The target was a DUF1566 domain-containing protein from a Myxococcales bacterium, with the sequence: MTRRAATAAALLLLPGLVRADAPTGQYEAYLSTQITISDAKTHLQWTRAVPAGQQSLSQIVCSTRLPSVRELATLLDNEPATVYDDKGLPQRIYIDTNAFPGTPRGNFWTSTATPEGKVFVVNFGTGEISLVDPAVTKAHVRCVVNY

The starting design was a 94-residue minibinder, with the sequence: MSVKEKREKLKEKIKELRKKNKKNRSEATDIVLISLLFLVDFLEFPDIFDELADQLEEWVEELREEGTITDEAADEAYDIVDEAREVVERLRRQ

Computed backbone of the complex, before any changes:
Amino acid sequence: MTRRAATAAALLLLPGLVRADAPTGQYEAYLSTQITISDAKTHLQWTRAVPAGQQSLSQIVCSTRLPSVRELATLLDNEPATVYDDKGLPQRIYIDTNAFPGTPRGNFWTSTATPEGKVFVVNFGTGEISLVDPAVTKAHVRCVVNY
Amino acid sequence: MSVKEKREKLKEKIKELRKKNKKNRSEATDIVLISLLFLVDFLEFPDIFDELADQLEEWVEELREEGTITDEAADEAYDIVDEAREVVERLRRQ
């Protein structure tokens, strides 16, 4: 019996270990102890945790980089999961909650801007992409890097 | 030195290790180093940082024990986590 595991792909060769599956096969096998998610279809690696609060674009920190709207949209899941709001009411969320637990239902910043200075955001609570004015908007952040 | 300056120093160390690792072509090591880049984004969030740092060290030790990464790579990762923890600890005391 192993008390620790390397990666979920390696662990599938060991008895008694559980592999977490992405709904579409998009994410490589991962353990609950990993703080990153690897997307094999896009060759992108994502931070798994995000700060709970929303921040202005100028406040966010990505030691790697912000995703483009095209990249972030690849995390939208057309089979939404159920999460519960502060009042205990069920809500939809359009992301794999096993891969990305605790993802807030709101807008997430992208690096994609229009020439007029508006910025695309992706909302995982609605599955929608929209444009916002970064001067007056706060949103969440999920950083990304190529691997 | 400010948190921002400390984060930039940590980022530079991690990026240099990633350059060295490209010569070794260890994918597992690169994922650990990317995880460290993500970890240093949470220096100003001490509670979530502590949880993520503990998770990352547990995962690094699992990789070391299985031979998936070298002892050197694991030690380099632990050193960076320790340095980041010192930054967070100083923030707590202020």
């Amino acid at each position: 019996m192993t008390r620790r595991a390397a990666t979920a792909a390696a662990l599938l060769l060991l008895p008694g270990l559980v592999r977490a599956d992405a709904p579409t096969g998009q994410y490589e096998a991962y353990l609950s102890t990993q703080i990153t998610i690897s997307d094999a279809k896009t060759h992108l690696q994502w931070t798994r945790a995000v700060p709970a609060g929303q921040q202005s674009l100028s406040q966010i920190v990505c030691s790697t980089r912000l995703p483009s709207v095209r990249e972030l949209a690849t995390l939208l899941d057309n089979e939404p999961a159920t999460v519960y709001d502060d009042k205990g009411l069920p809500q939809r969320i359009y992301i794999d909650t096993n891969a990305f637990p605790g993802t807030p239902r709101g807008n997430f910043w992208t690096s994609t801007a229009t020439p007029e200075g508006k910025v695309f955001v992706v909302n995982f609570g609605t599955g929608e992409i929209s444009l916002v004015d970064p001067a007056v908007t706060k949103a969440h952040v999920r950083c990304v890097v190529n691997y | 030195m400010s948190v921002k300056e400390k984060r930039e120093k940590l980022k530079e160390k991690i990026k240099e290790l990633r350059k060295k690792n490209k010569k070794n072509r260890s994918e597992a090591t690169d994922i650990v180093l990317i995880s460290l880049l993500f970890l240093v984004d949470f220096l100003e969030f001490p509670d979530i940082f502590d949880e993520l740092a503990d998770q990352l060290e547990e995962w690094v030790e699992e990789l070391r024990e299985e031979g998936t990464i070298t002892d050197e790579a694991a030690d380099e990762a632990y050193d960076i986590v320790d340095e980041a923890r010192e930054v967070v600890e100083r923030l707590r005391r202020q």

All structures and binding outcomes described here were predicted by computation; none was measured in a laboratory.

The site comprised target strand residues, including T36, Q45 to T47 and V145, and the loops around them. Helix 2 of the binder lay across the strands, presenting I34 and F38 to them, and reached the target's V61 to T64 loop with L37 and D41. Helix 1 met that loop through R7 and K11. Binder F42 and F45 rested against the target's A49 to P51 segment, while helix 3 ran along target T33 to I35. Each variant was made from the best design so far, the incumbent, and compared with it.

## Variant 1: L52R

With L52R, in helix 3, the design was far less likely to bind, by the model. Leucine had rested against target I35 and A49, both nonpolar, whereas the arginine variant could not be placed reliably on the target. A long, charged side chain was probably costly to bury between residues that offered it no compensating charge. The starting design remained the incumbent.

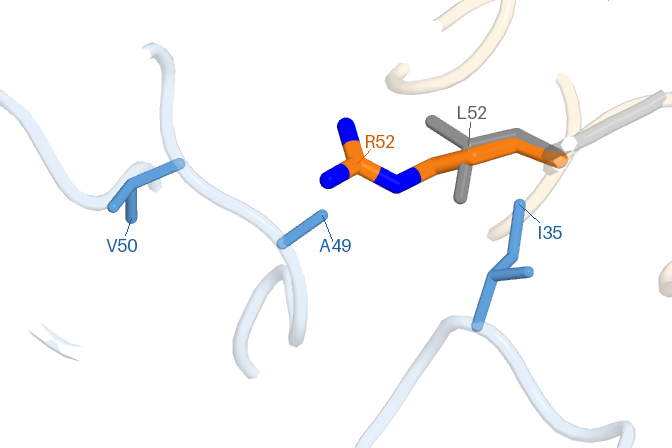
L52R laid onto the earlier design's pose, with the old side chain in gray, the new one in orange and target I35, A49 and V50 in blue. These views use one predicted model apiece and draw its polar contacts as dashes; the text counts only contacts that most of the models share.

## Variant 2: E58K

The helix 3 substitution E58K left the predicted likelihood of binding about the same. Lysine lay against target T33 just as glutamate had, which suggested that this contact depended little on charge. The substitution was not carried forward.

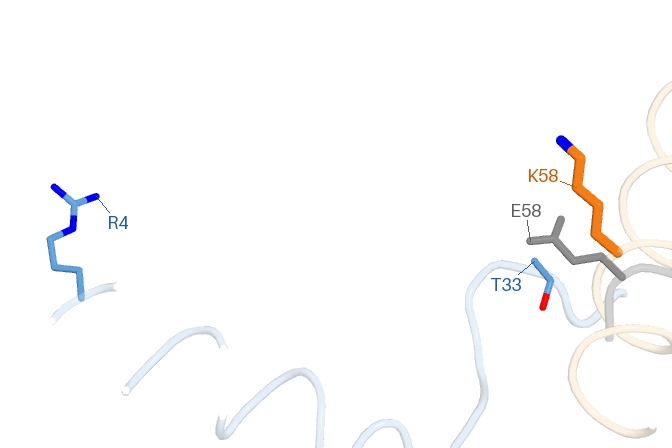
E58K beside target R4 and T33.

## Variant 3: I34F

The model judged I34F, in helix 2, far less likely to bind. Isoleucine had fitted against Q45 and V145 on the target's strands, and with phenylalanine no dependable binding arrangement emerged. Since both side chains are hydrophobic, the difficulty was probably the size or shape of the ring. I34 was retained.

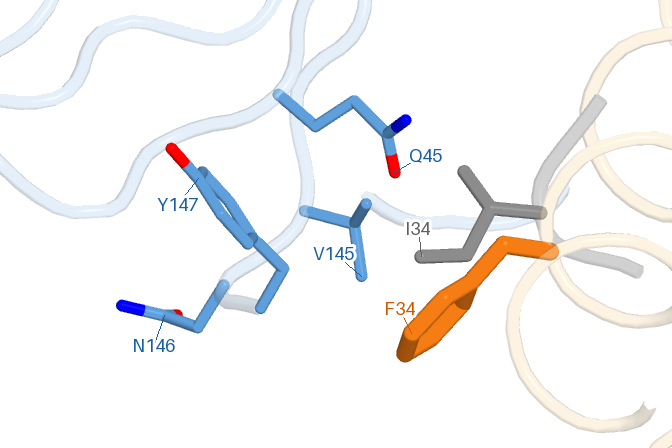
I34F with target Q45, V145, N146 and Y147.

## Variant 4: F42T

F42T, also in helix 2, made binding much less likely in the prediction. Phenylalanine had covered target A49, V50 and P51, a nonpolar stretch of loop; the threonine variant had no well-defined position on the target. A short, partly polar side chain presumably could not cover the same surface, and F42 stayed.

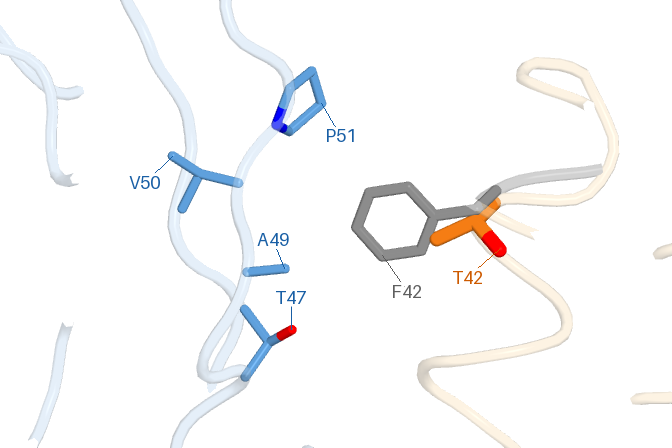
F42T laid onto the earlier pose, near target T47, A49, V50 and P51.

## Variant 5: S35Y

The S35Y variant was far less likely to bind, according to the model, and was discarded. The small serine on helix 2 had sat against target I35. With tyrosine, the complex could no longer be predicted with confidence, plausibly because the helix approached the target too closely here to admit a ring.

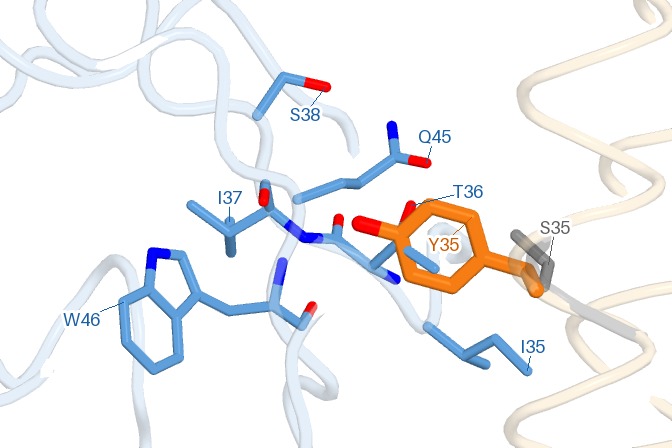
S35Y laid onto the earlier pose, with target I35 to S38, Q45 and W46.

## Variant 6: W59F

W59F, in helix 3, made the design far more likely to bind, by the model. Tryptophan had contacted target T33 and Q34; phenylalanine kept those contacts and also reached target L31. Nearby, binder Q55 moved from target T33 to I35, and binder E62 gained a hydrogen bond to T33. The smaller ring may have let helix 3 settle more snugly along this loop while finding a hydrophobic partner in the leucine. This variant became the incumbent.

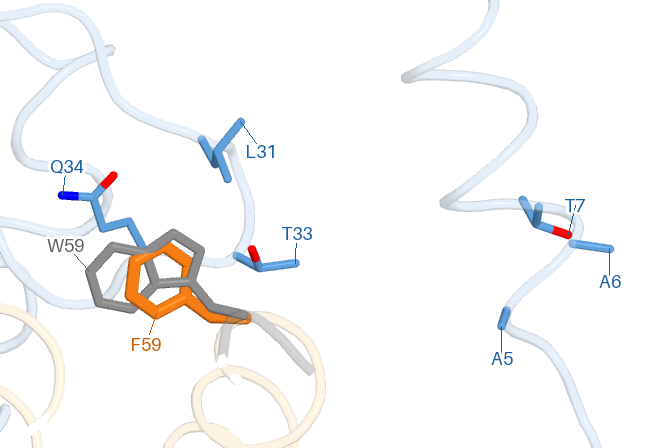
W59F with target L31, T33 and Q34, and A5 to T7.

## Variant 7: S35I

Binding was predicted to be far less likely after S35I. Isoleucine might have seemed a natural partner for target I35, which the binder's serine had touched, but the model found no convincing placement for the variant. Its branched side chain probably needed more room than the position allowed. The W59F design remained the incumbent.

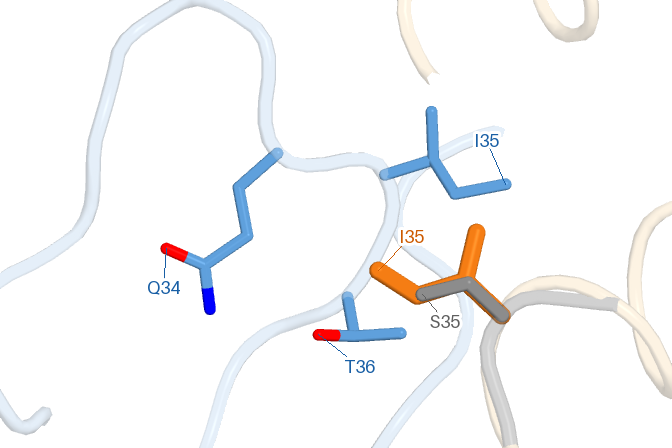
S35I laid onto the earlier pose, beside target Q34, I35 and T36.

## Variant 8: S35N

S35N was also far less likely to bind in the model. Serine's contact with target I35 gave way to an uncertain complex, although asparagine preserved a polar character. Aromatic, aliphatic and polar replacements had now fared alike, and all were larger than serine, so crowding was the simplest inference. Serine was kept.

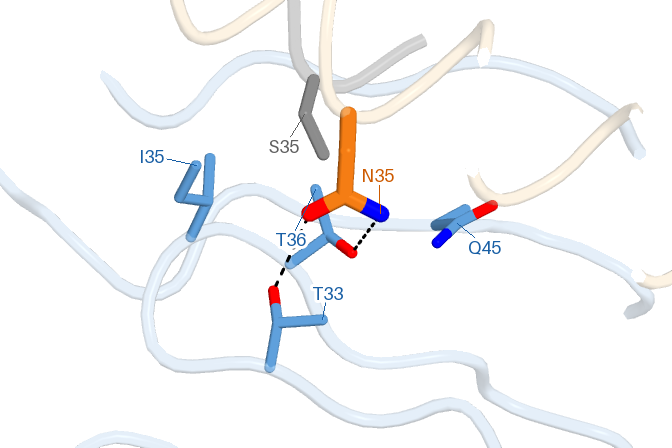
S35N with target T33, I35, T36 and Q45.

## Variant 9: E58P

The model rated E58P much less likely to bind than the incumbent. Glutamate had touched target T33, but proline made no consistent contact, and the binder shifted on the target. Binder L37 lost target S63, binder Q55 lost target I35, and binder F59 lost target Q34. Because lysine had been tolerated here, the probable cause was the backbone: proline lacks the amide hydrogen that a helix needs and may have distorted helix 3. It was rejected.

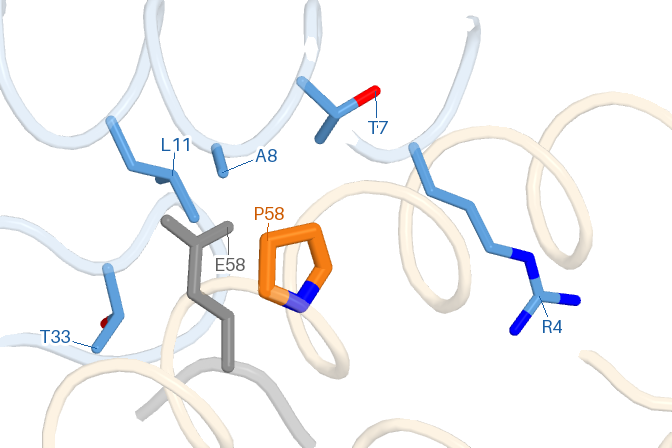
E58P with target R4, T7, A8, L11 and T33.

## Variant 10: F45A

F45A, in the loop between helices 2 and 3, left the design less likely to bind, by the model. Phenylalanine had leaned on target P51, while alanine had no stable partner; binder L37 also lost its contact with target S63. Aromatic rings often stack favorably on proline, and a methyl group was probably too short to take the ring's place. F45 was retained.

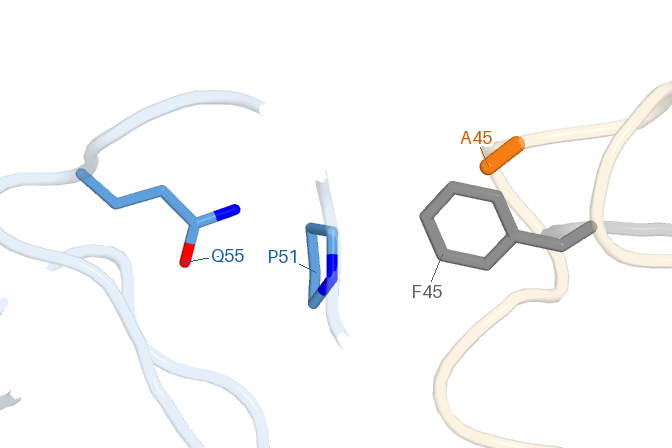
F45A near target P51 and Q55.

## Variant 11: I34K

With I34K, the modelled likelihood of binding fell steeply. Isoleucine had lain against target Q45 and V145, and the lysine variant could not be positioned with any certainty. Taken with I34F, this suggested a need for both compact shape and nonpolar character, with lysine bringing extra length and a charge. The incumbent stood.

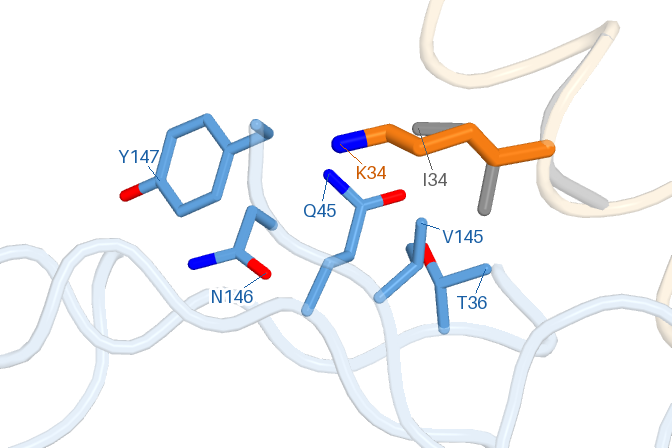
I34K laid onto the earlier pose, with target T36, Q45 and V145 to Y147.

## Variant 12: Q55L

Q55L, in helix 3, gave a design that was more likely to bind, by the model. In the incumbent, glutamine had touched target I35; leucine touched both I35 and T33. Exchanging an amide for a hydrocarbon probably suited the target's isoleucine and the methyl group of its threonine, and extended the nonpolar face formed by binder L52 and L56. The new incumbent carried W59F/Q55L.

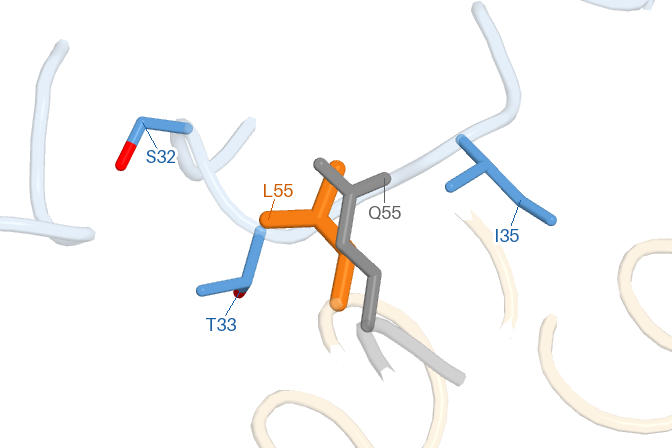
Q55L beside target S32, T33 and I35.

## Variant 13: D41K

The helix 2 substitution D41K made binding far less likely in the prediction. Aspartate had nestled against target V61, C62 and S63, hydrogen bonding to both the backbone and the side chain of S63. With lysine, no reliable complex was obtained. A short carboxylate can accept hydrogen bonds that a long side chain ending in an ammonium group cannot, so the substitution probably removed an anchor on this loop. D41 stayed.

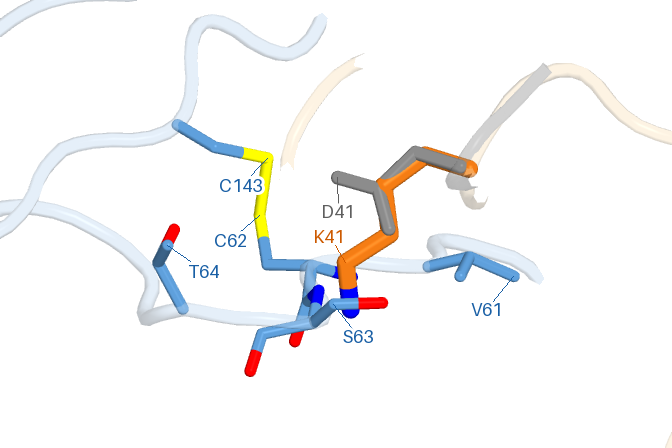
D41K laid onto the earlier pose, with target V61 to T64 and C143.

## Variant 14: I48Q

The model found I48Q, early in helix 3, more likely to bind. Isoleucine had only grazed target A49 and V50. Glutamine lay against target P51 and A52 and formed hydrogen bonds to the backbone of V50 and A52. Even a loop of nonpolar residues has polar main-chain groups, and engaging them probably explained the gain. The incumbent became W59F/Q55L/I48Q.

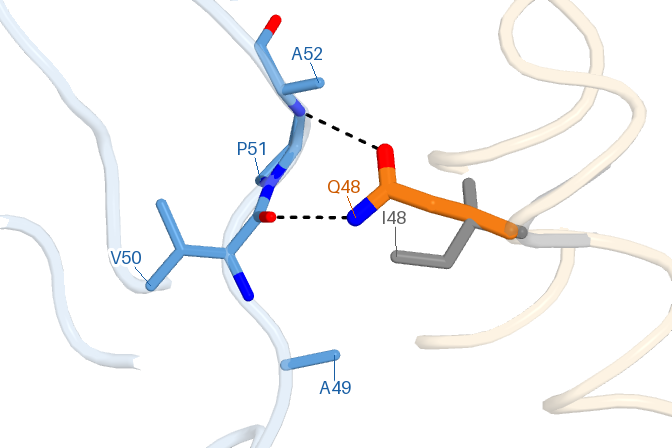
I48Q with target A49, V50, P51 and A52.

## Variant 15: K11Q

K11Q, in helix 1, was predicted to be about as likely to bind as the incumbent. Glutamine kept lysine's contact with target S63 and added a hydrogen bond to it. Binder K15 also gained a hydrogen bond to the S63 backbone, and the backbone of binder L37 bonded to S63. The added contacts did not explain the level outcome, though such bonds may merely replace bonds to water. K11Q was not adopted.

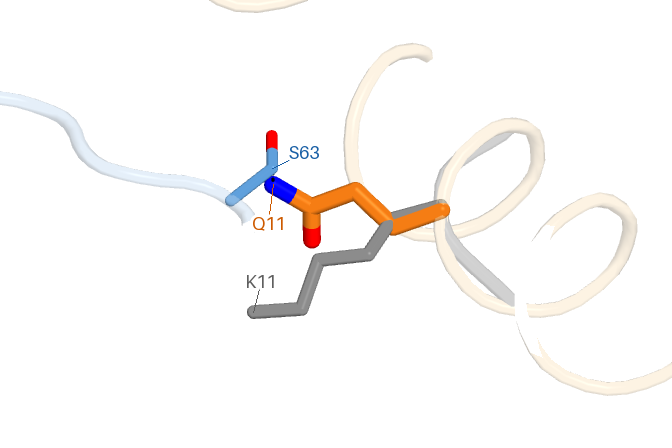
K11Q beside target S63.

## Variant 16: F38Y

After F38Y, in helix 2, the modelled likelihood of binding was essentially unchanged. Tyrosine kept phenylalanine's contacts with target T36, W46, T47, T64 and C143, added V144, and hydrogen bonded to the backbone of target Q45, C143 and V145. Binder I31 also gained a contact with target Q34. The cost of stripping water from the hydroxyl may have offset its new bonds. The incumbent kept F38.

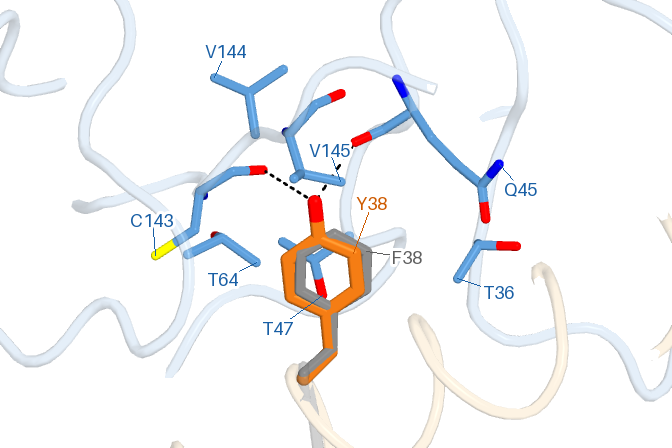
F38Y, with the old binder laid onto the new pose, among target T36, Q45, T47, T64 and C143 to V145.

## Variant 17: F38M

F38M was neither clearly more nor clearly less likely to bind, by the model. Methionine preserved the contacts with target T36, W46, T47 and T64, but lost C143. Together with F38Y, this suggested that a sizeable, mostly nonpolar side chain sufficed, with or without a ring. The substitution was not carried forward.

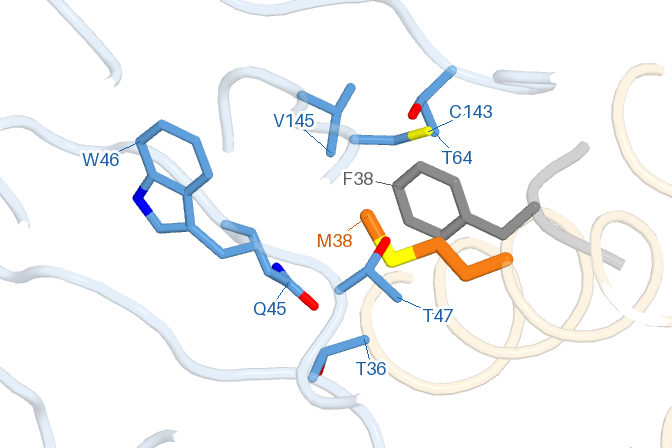
F38M among target T36, Q45 to T47, T64, C143 and V145.

## The final design

The best design overall was variant 14, carrying W59F/Q55L/I48Q. By the model, it was far more likely to bind than the starting design, and its interface was predicted with confidence.

Its sequence was: MSVKEKREKLKEKIKELRKKNKKNRSEATDIVLISLLFLVDFLEFPDQFDELADLLEEFVEELREEGTITDEAADEAYDIVDEAREVVERLRRQ

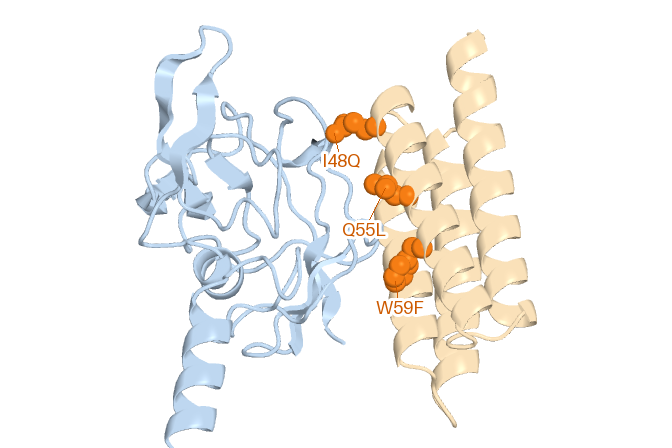
The whole final complex, with the target in pale blue, the binder in pale orange and the side chains that differ from the start as orange spheres.

The predictions favored a closely fitted helix 2, with compact, nonpolar I34 against target Q45 and V145, small S35 against target I35, and D41 accepting hydrogen bonds from target S63. Binder position 38 accepted phenylalanine, tyrosine or methionine. Along the target's A49 to A52 loop, they favored aromatic rings at binder positions 42 and 45, and a glutamine at 48 that could reach the backbone. Toward the target's L31 to I35 loop, they favored a nonpolar face on helix 3, with leucine at 52 and 55 and phenylalanine in preference to tryptophan at 59.

Additional hydrogen bonds from binder positions 11 and 38 brought no predicted advantage, nor did charge reversal at 58. The binder changes to avoid, according to the model, were positive charge at 34, 41 or 52, a ring at 34, side chains larger than serine at 35, small replacements for the rings at 42 and 45, and proline within helix 3 at 58.